# An antibody Fv against anthranilate phosphoribosyltransferase

Target, anthranilate phosphoribosyltransferase from Cyanophyceae: MQSGTPTHSMPLEELIEQILNSHSITRDEEHRLVSALSGSIAMDEDLQAAIQRIFYGMRHGLLNVVD

Starting Fv, numbered sequentially along each chain: VH: QVQLVQSGAEVKKPGSSVKVSCKASGGTSNAKAVSWVRQAPGQGLEWMGWILMKVGYTNYAQKFQGRVIITADESSNTAYMELNSLKSEDTAVYYCAKITFEDDPDDPSVYTAILIIWGQGTMVTVSS VL: DIVLTQTPLSLPVSLGDQASISCRSSQSLLDSKASPYYHWYLQKPGQSPKLLIYKASNRESGVPDRFSGSGSGTDFTLKISRVEAEDLGVYFCSQGLGLRPVTFGAGTKLELK

The predicted pose of the binder on its target:
Amino acid sequence: MQSGTPTHSMPLEELIEQILNSHSITRDEEHRLVSALSGSIAMDEDLQAAIQRIFYGMRHGLLNVVD
Amino acid sequence: QVQLVQSGAEVKKPGSSVKVSCKASGGTSNAKAVSWVRQAPGQGLEWMGWILMKVGYTNYAQKFQGRVIITADESSNTAYMELNSLKSEDTAVYYCAKITFEDDPDDPSVYTAILIIWGQGTMVTVSS
Amino acid sequence: DIVLTQTPLSLPVSLGDQASISCRSSQSLLDSKASPYYHWYLQKPGQSPKLLIYKASNRESGVPDRFSGSGSGTDFTLKISRVEAEDLGVYFCSQGLGLRPVTFGAGTKLELK
């Protein structure tokens, strides 16, 4: 009913799709991607490529960084 | 378990550049993210910046913006820090450290940066 | 950038003494949520810094239980219940608020009288 459940319940794949579709990334979403890339979570090649596209977009001004 | 091994000490002249390497080895994983911190003799710690090795995403301290370049070669699990236009006040030990950005399961807005494993340091001496 | 003020800068002790080191932030670190952002590092003589306490009060693996961290808001404290020779060195507090610049206190040198 409560306690112990992660407060970010959206799967990372859904989060990435939402960012790419909206062409926007919030500070909280950026934190979550940075946290995932700094940790030891294994990611398949498709997921890694999608994350690389997000960071490419941020680097080149193709995504709006909001909040 | 993971170890960070840095390149050896360097003696440099003012106006030159230095590039320090930081190789992650051992244990079960690579560094994933590396931060650079320096310490002048008898002084405190001064954060310089970090890099996400997989994507090359960097964040630099304002003081070093324009003089520092942090790069990574993920295939060799090595990060690099290059400091340009060296001055005598750049004489310091330069540390790399594995950095993590951890959430808090009880508060999703919390992310904190922690320097969990440190390299042995690289002394860079700038003198004429 | 968030400025961290450590006191004292030098803390002479005898072995077996209790020691207390303070770290105060120039900002509240966003209300009562400040504890997750504060960390303590120990740099023993001739060594690299090592993580000691993370998120204000959590001891890193291998850190003895004579070390404790506490605090909230802008004020954080590291205590050593009984100083041993291996505890001598410089203690740095640090903050890591999200993706903002990491900052350190100036350090507190714990040394023998």

All structures and outcomes here are computational predictions, untested by experiment.

## The heavy-chain loops

What happens when the starting design takes heavy K32T, A33V and Y111R?

Prediction: The mutant binds far worse, with no reliable pose. Originally, heavy K32 and A33 rest on target S38, while heavy Y111 hydrogen-bonds to target H8 and lies against H31, R32 and S35. Arginine near target R32 could be repelled, though no change is tested alone.

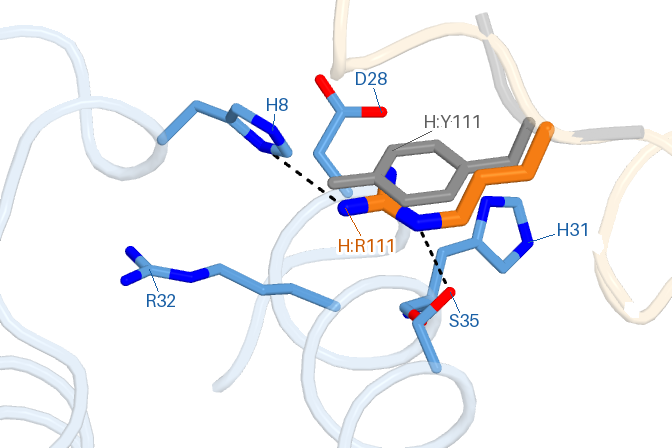
Heavy Y111R beside target H8, H31 and R32, with the old side chain gray, the new one orange and the target blue. Each close-up shows one of several predicted models, with close polar atoms joined by dashes; the text goes by what most predictions agree on, which may be fewer bonds.

How do heavy T28S, K32V and T100I fare?

Prediction: They are expected to hurt. Heavy V32 gives up lysine's packing on target S38 and G39 and only grazes L37. Heavy S28 and I100 make marginal contact, and heavy K54 loses its hydrogen bond to target Q48.

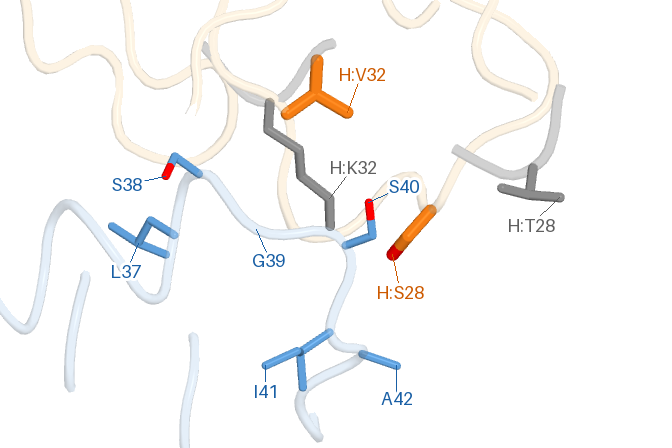
Heavy K32V and T28S near target L37, S38, G39 and S40.

What about heavy V55T with Y57F, both in CDR-H2?

Prediction: The effect is strongly negative, and no pose is trustworthy. Threonine puts a hydroxyl where heavy V55 meets target L37, Q52 and F55, a largely greasy patch. Phenylalanine removes the hydroxyl that bonds heavy Y57 to target E30. Either could matter.

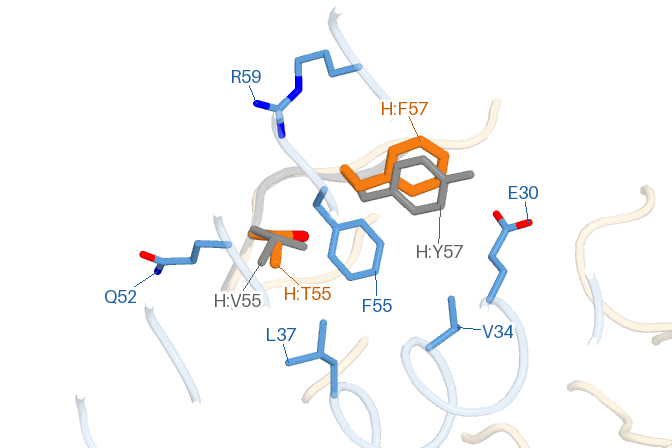
Heavy Y57F and V55T, laid onto the earlier pose, near target E30, L37 and F55.

Do heavy L52F, Y57S and Y111F help or hurt?

Prediction: They are expected to hurt greatly, leaving the pose uncertain. Heavy L52 fits against target V34, L37 and F55, where a ring may be too bulky. Serine offers little to cover target F55, and heavy F111 cannot make tyrosine's bond to target H8.

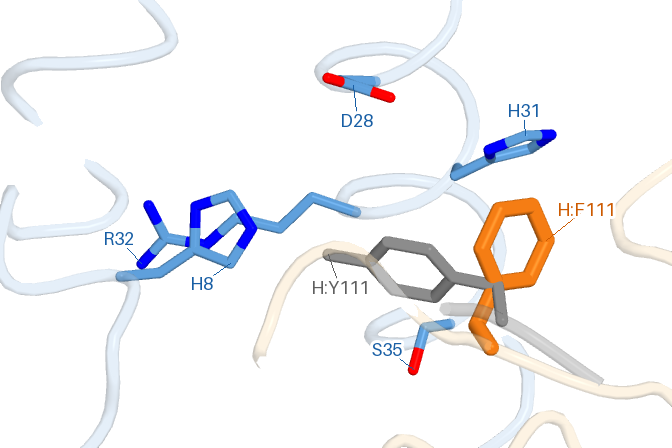
Heavy Y111F, laid onto the earlier pose, near target H8, H31 and R32.

What follows from heavy Y57L, I99Y and T100H?

Prediction: Binding is sharply reduced, without a dependable pose. Leucine cannot hydrogen-bond to target E30. Heavy I99 and T100 only brush target S38, so larger rings there might disturb the base of CDR-H3.

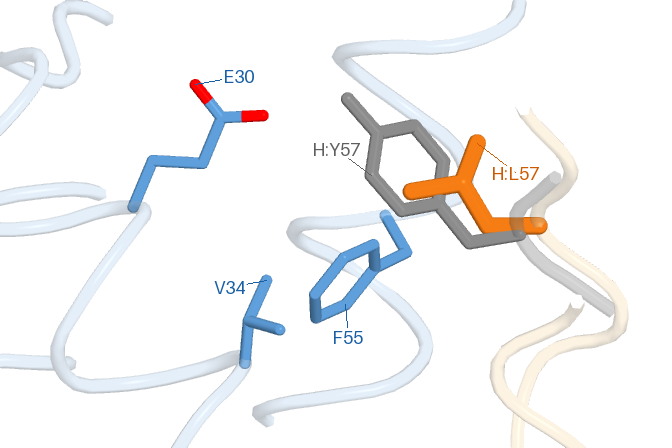
Heavy Y57L, laid onto the earlier pose, near target E30, V34 and F55.

How does a mutant with heavy A33V, D106G and Y111N compare?

Prediction: It binds much worse and finds no convincing pose. Valine may crowd target S38, and asparagine offers less surface than tyrosine to target H31 and R32. Heavy D106 has no steady contact to lose, but glycine could loosen its loop.

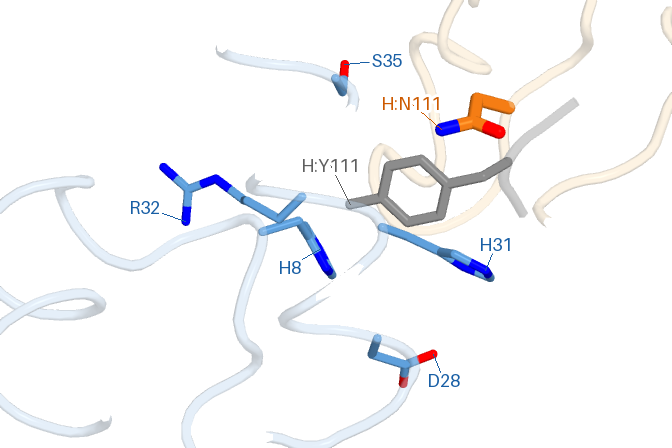
Heavy Y111N near target H8, H31, R32 and S35.

## Around target V34 and S38

What do heavy L52N, heavy D104G and light L99I do?

Prediction: A large drop in affinity is expected, with the pose unresolved. Asparagine brings a polar amide to the hydrophobic target V34, L37 and F55. Light L99 lies against target E30, H31 and V34, where isoleucine's earlier branch may fit differently. Heavy D104 has no lasting contact.

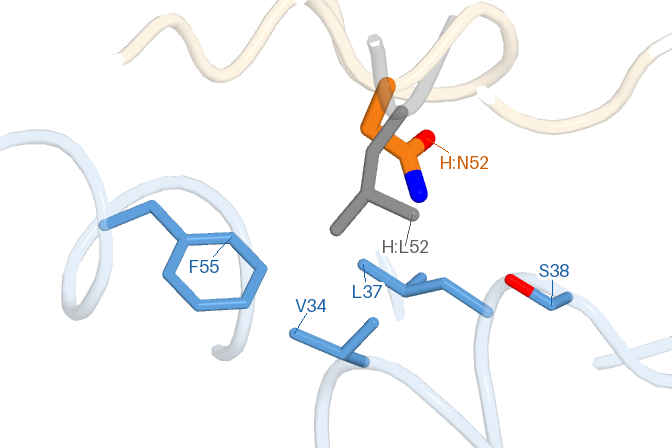
Heavy L52N near target V34, L37 and F55.

And heavy A33Y together with D103S?

Prediction: The effect is very negative, and the Fv cannot be placed reliably. Heavy A33 sits against target S38, whereas heavy D103 makes no steady contact. Tyrosine plausibly needs more room than this spot allows.

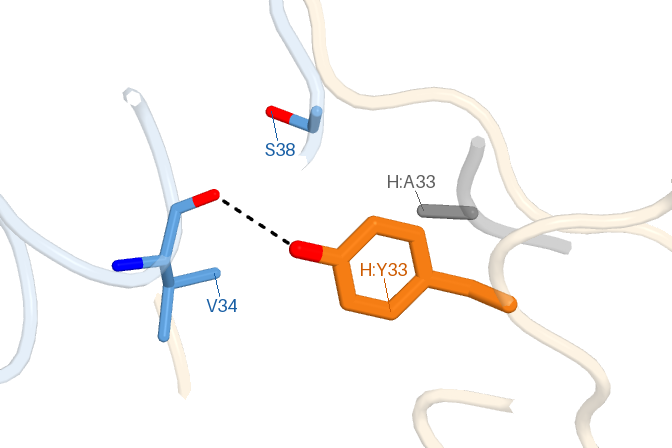
Heavy A33Y near target V34 and S38.

Where do heavy K32M, F101S and P108Q lead?

Prediction: Binding is greatly reduced, again without a credible pose. Heavy F101 covers target V34, S35 and S38, and its backbone bonds to both serines. Losing its ring may undermine that arrangement. Heavy P108, a rigid residue against target H8, and heavy K32, against S38 and G39, are replaced too, so the cause is unclear.

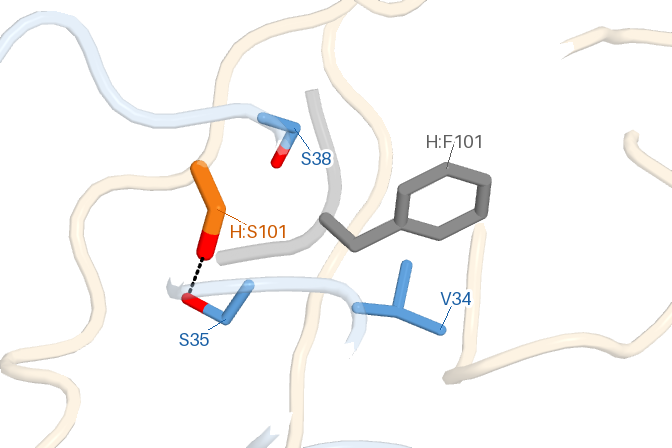
Heavy F101S near target V34, S35 and S38.

## The patch around target H31

How do the conservative changes heavy L52I and Y111F perform?

Prediction: The mutant binds worse. Heavy I52 keeps target V34 and L37 but misses F55. Heavy F111 lies against target H31, V34 and S35, losing R32 and the bond to H8. Heavy A33 also slips off target S38.

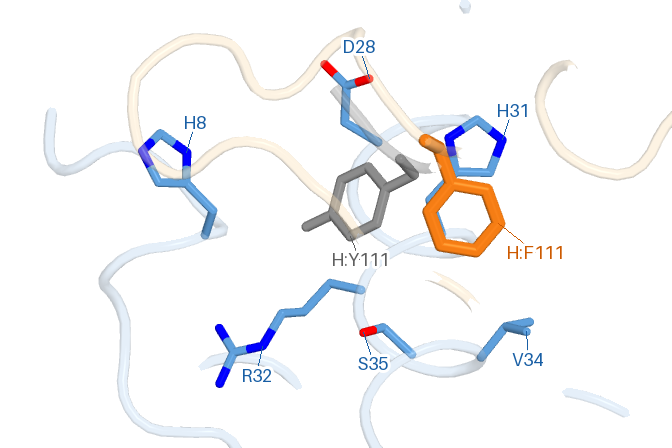
Heavy Y111F among target H8, H31, V34 and S35.

What is the effect of heavy A31N, D103L and Y111L?

Prediction: It is positive, and this mutant becomes the best design so far. Heavy L103 packs against target H31 and R32, which aspartate did not steadily reach, while heavy L111 retains only H31. The backbones of heavy P105 and P108 gain hydrogen bonds to target H8 and H31, respectively, although heavy F101 loses its packing on S35. Heavy N31 has no steady contact. CDR-H3 seems to take over tyrosine's work through other residues, but no change can claim sole credit.

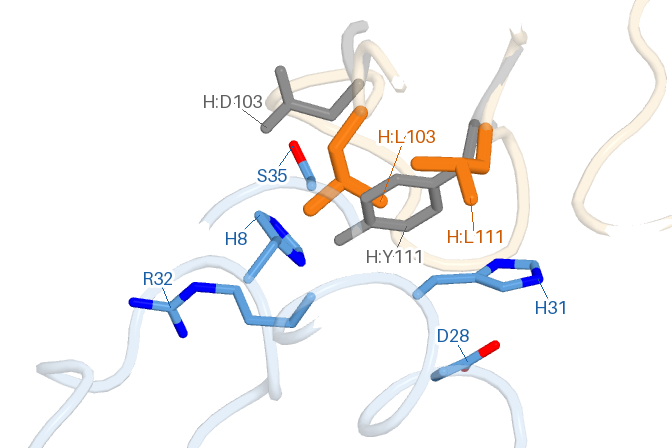
Heavy Y111L and D103L near target H8, H31 and R32.

On this new background, what do heavy S109D, light G98D and light L99Y bring?

Prediction: They are expected to reduce affinity. Light Y99 bonds to target E30 but leaves V34, and light D98 meets target H31. Heavy D109 also bonds to H31 through its backbone, yet places a negative charge beside target D28. The backbone bonds from heavy P105 and P108 vanish. Repulsion and these losses may outweigh the gains.

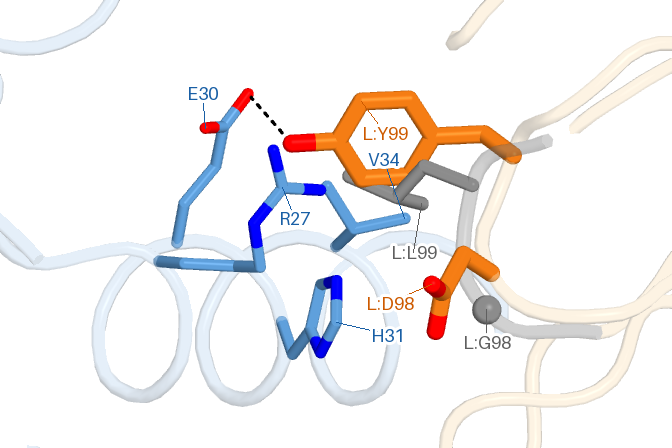
Light L99Y and G98D near target E30, H31 and V34.

## CDR-H2 and the neighbouring loops

Do heavy Y57H and S109R make a difference?

Prediction: Binding is essentially unchanged, and neither is kept. Histidine rests on target F55, as heavy Y57 does in the best design so far, where it no longer bonds to E30. Heavy R109 only skims target D28 and H31, forming no salt bridge. Heavy V55 gains target I51, while heavy P105 loses its bond to H8.

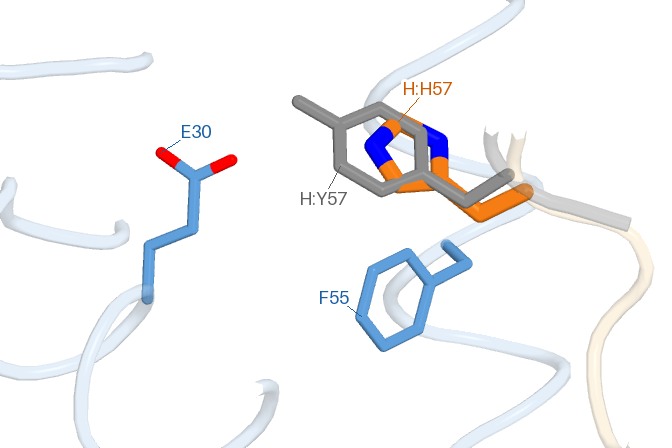
Heavy Y57H near target E30 and F55.

What about pairing heavy K32V with Y57K?

Prediction: The pair is expected to help, giving a new best design so far. Heavy K57 lies against target F55, presumably through its hydrocarbon stem, with no salt bridge to E30. Heavy V32 grazes target L37, replacing a lysine that is itself now marginal. The contacts do not explain the gain, and K32V also appeared in a mutant predicted to bind worse.

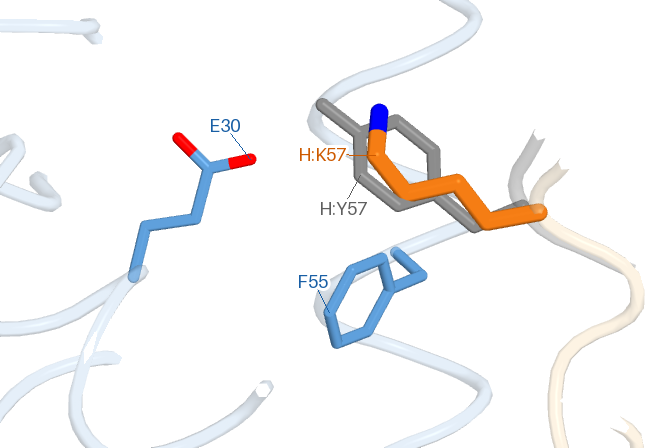
Heavy Y57K near target E30 and F55.

How do heavy I99A, L103S and S109Y affect this design?

Prediction: The mutant binds far worse, and the pose shifts. Heavy S103 trades packing on target H31 and R32 for a hydrogen bond to S35. Heavy Y109 meets target D28, and heavy A99 loses a faint touch on S38. Further away, heavy N31 loses a bond it had acquired to the target I41 backbone, and heavy K54 leaves target L37. Smaller residues at 99 and 103 may support CDR-H3 less well.

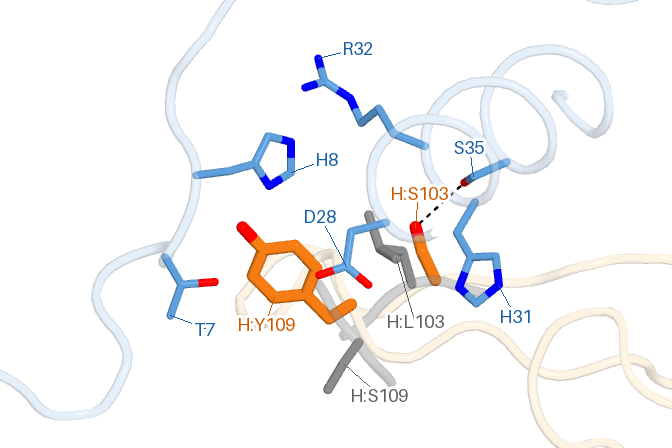
Heavy S109Y and L103S near target D28, H31, R32 and S35.

What comes of heavy K54L with light D31H and Y38F?

Prediction: Binding is improved, and all three changes are kept. Heavy L54 gives up lysine's hydrogen bond to target Q48, but still packs against L37 and Q48, keeps the backbone bond to Q52 and adds packing there. Heavy N31 gains contact with target M43 and a backbone bond to G39. Leucine probably suits this partly hydrophobic surface, though the light-chain changes, which make no steady contact, could act indirectly.

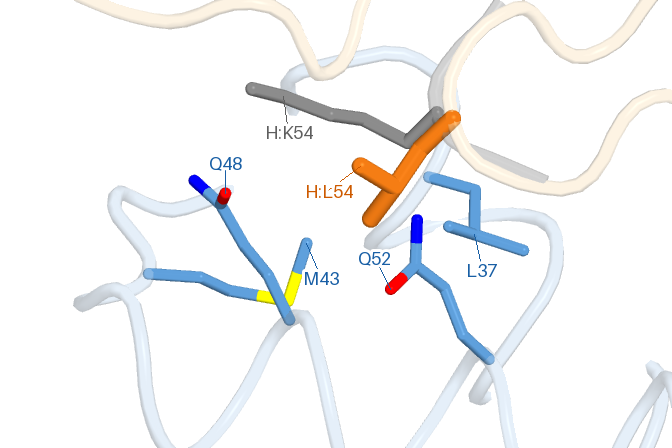
Heavy K54L near target L37, M43, Q48 and Q52.

## What this target wants

The best design overall carries heavy A31N, K32V, K54L, Y57K, D103L and Y111L, plus light D31H and Y38F. It is predicted to bind far better than the start, with a confidently modelled interface.

Final sequence: VH: QVQLVQSGAEVKKPGSSVKVSCKASGGTSNNVAVSWVRQAPGQGLEWMGWILMLVGKTNYAQKFQGRVIITADESSNTAYMELNSLKSEDTAVYYCAKITFELDPDDPSVLTAILIIWGQGTMVTVSS VL: DIVLTQTPLSLPVSLGDQASISCRSSQSLLHSKASPYFHWYLQKPGQSPKLLIYKASNRESGVPDRFSGSGSGTDFTLKISRVEAEDLGVYFCSQGLGLRPVTFGAGTKLELK

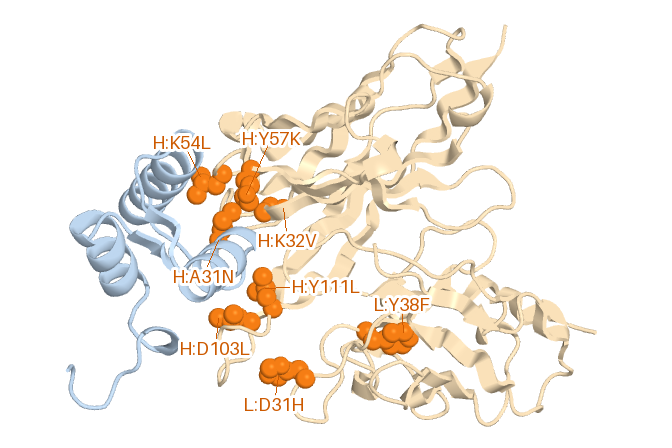
The final complex, target pale blue and binder pale orange, with changed side chains as orange spheres.

The predictions favor aliphatic side chains at heavy 52, 54 and 55, covering target V34, L37, I51, Q52 and F55. Heavy 57 can reach F55 with a ring or a long lysine. Heavy F101 and light L99 also cover target V34, while leucines at heavy 103 and 111 pack against target H31, with L103 reaching R32.

Favored hydrogen bonds often involve backbone: heavy F101 to target S35 and S38, and heavy P105 and P108 to target H8 and H31. Asparagines secure the edge, heavy N30 at target Q48 and heavy N31 at the backbone of target A36, G39 and I41.

Since every mutant combines changes, the cautions are tentative. The predictions argue against bulk at heavy 33, replacing heavy L52, small polar residues at heavy 101 or 103, and negative charge beside target D28.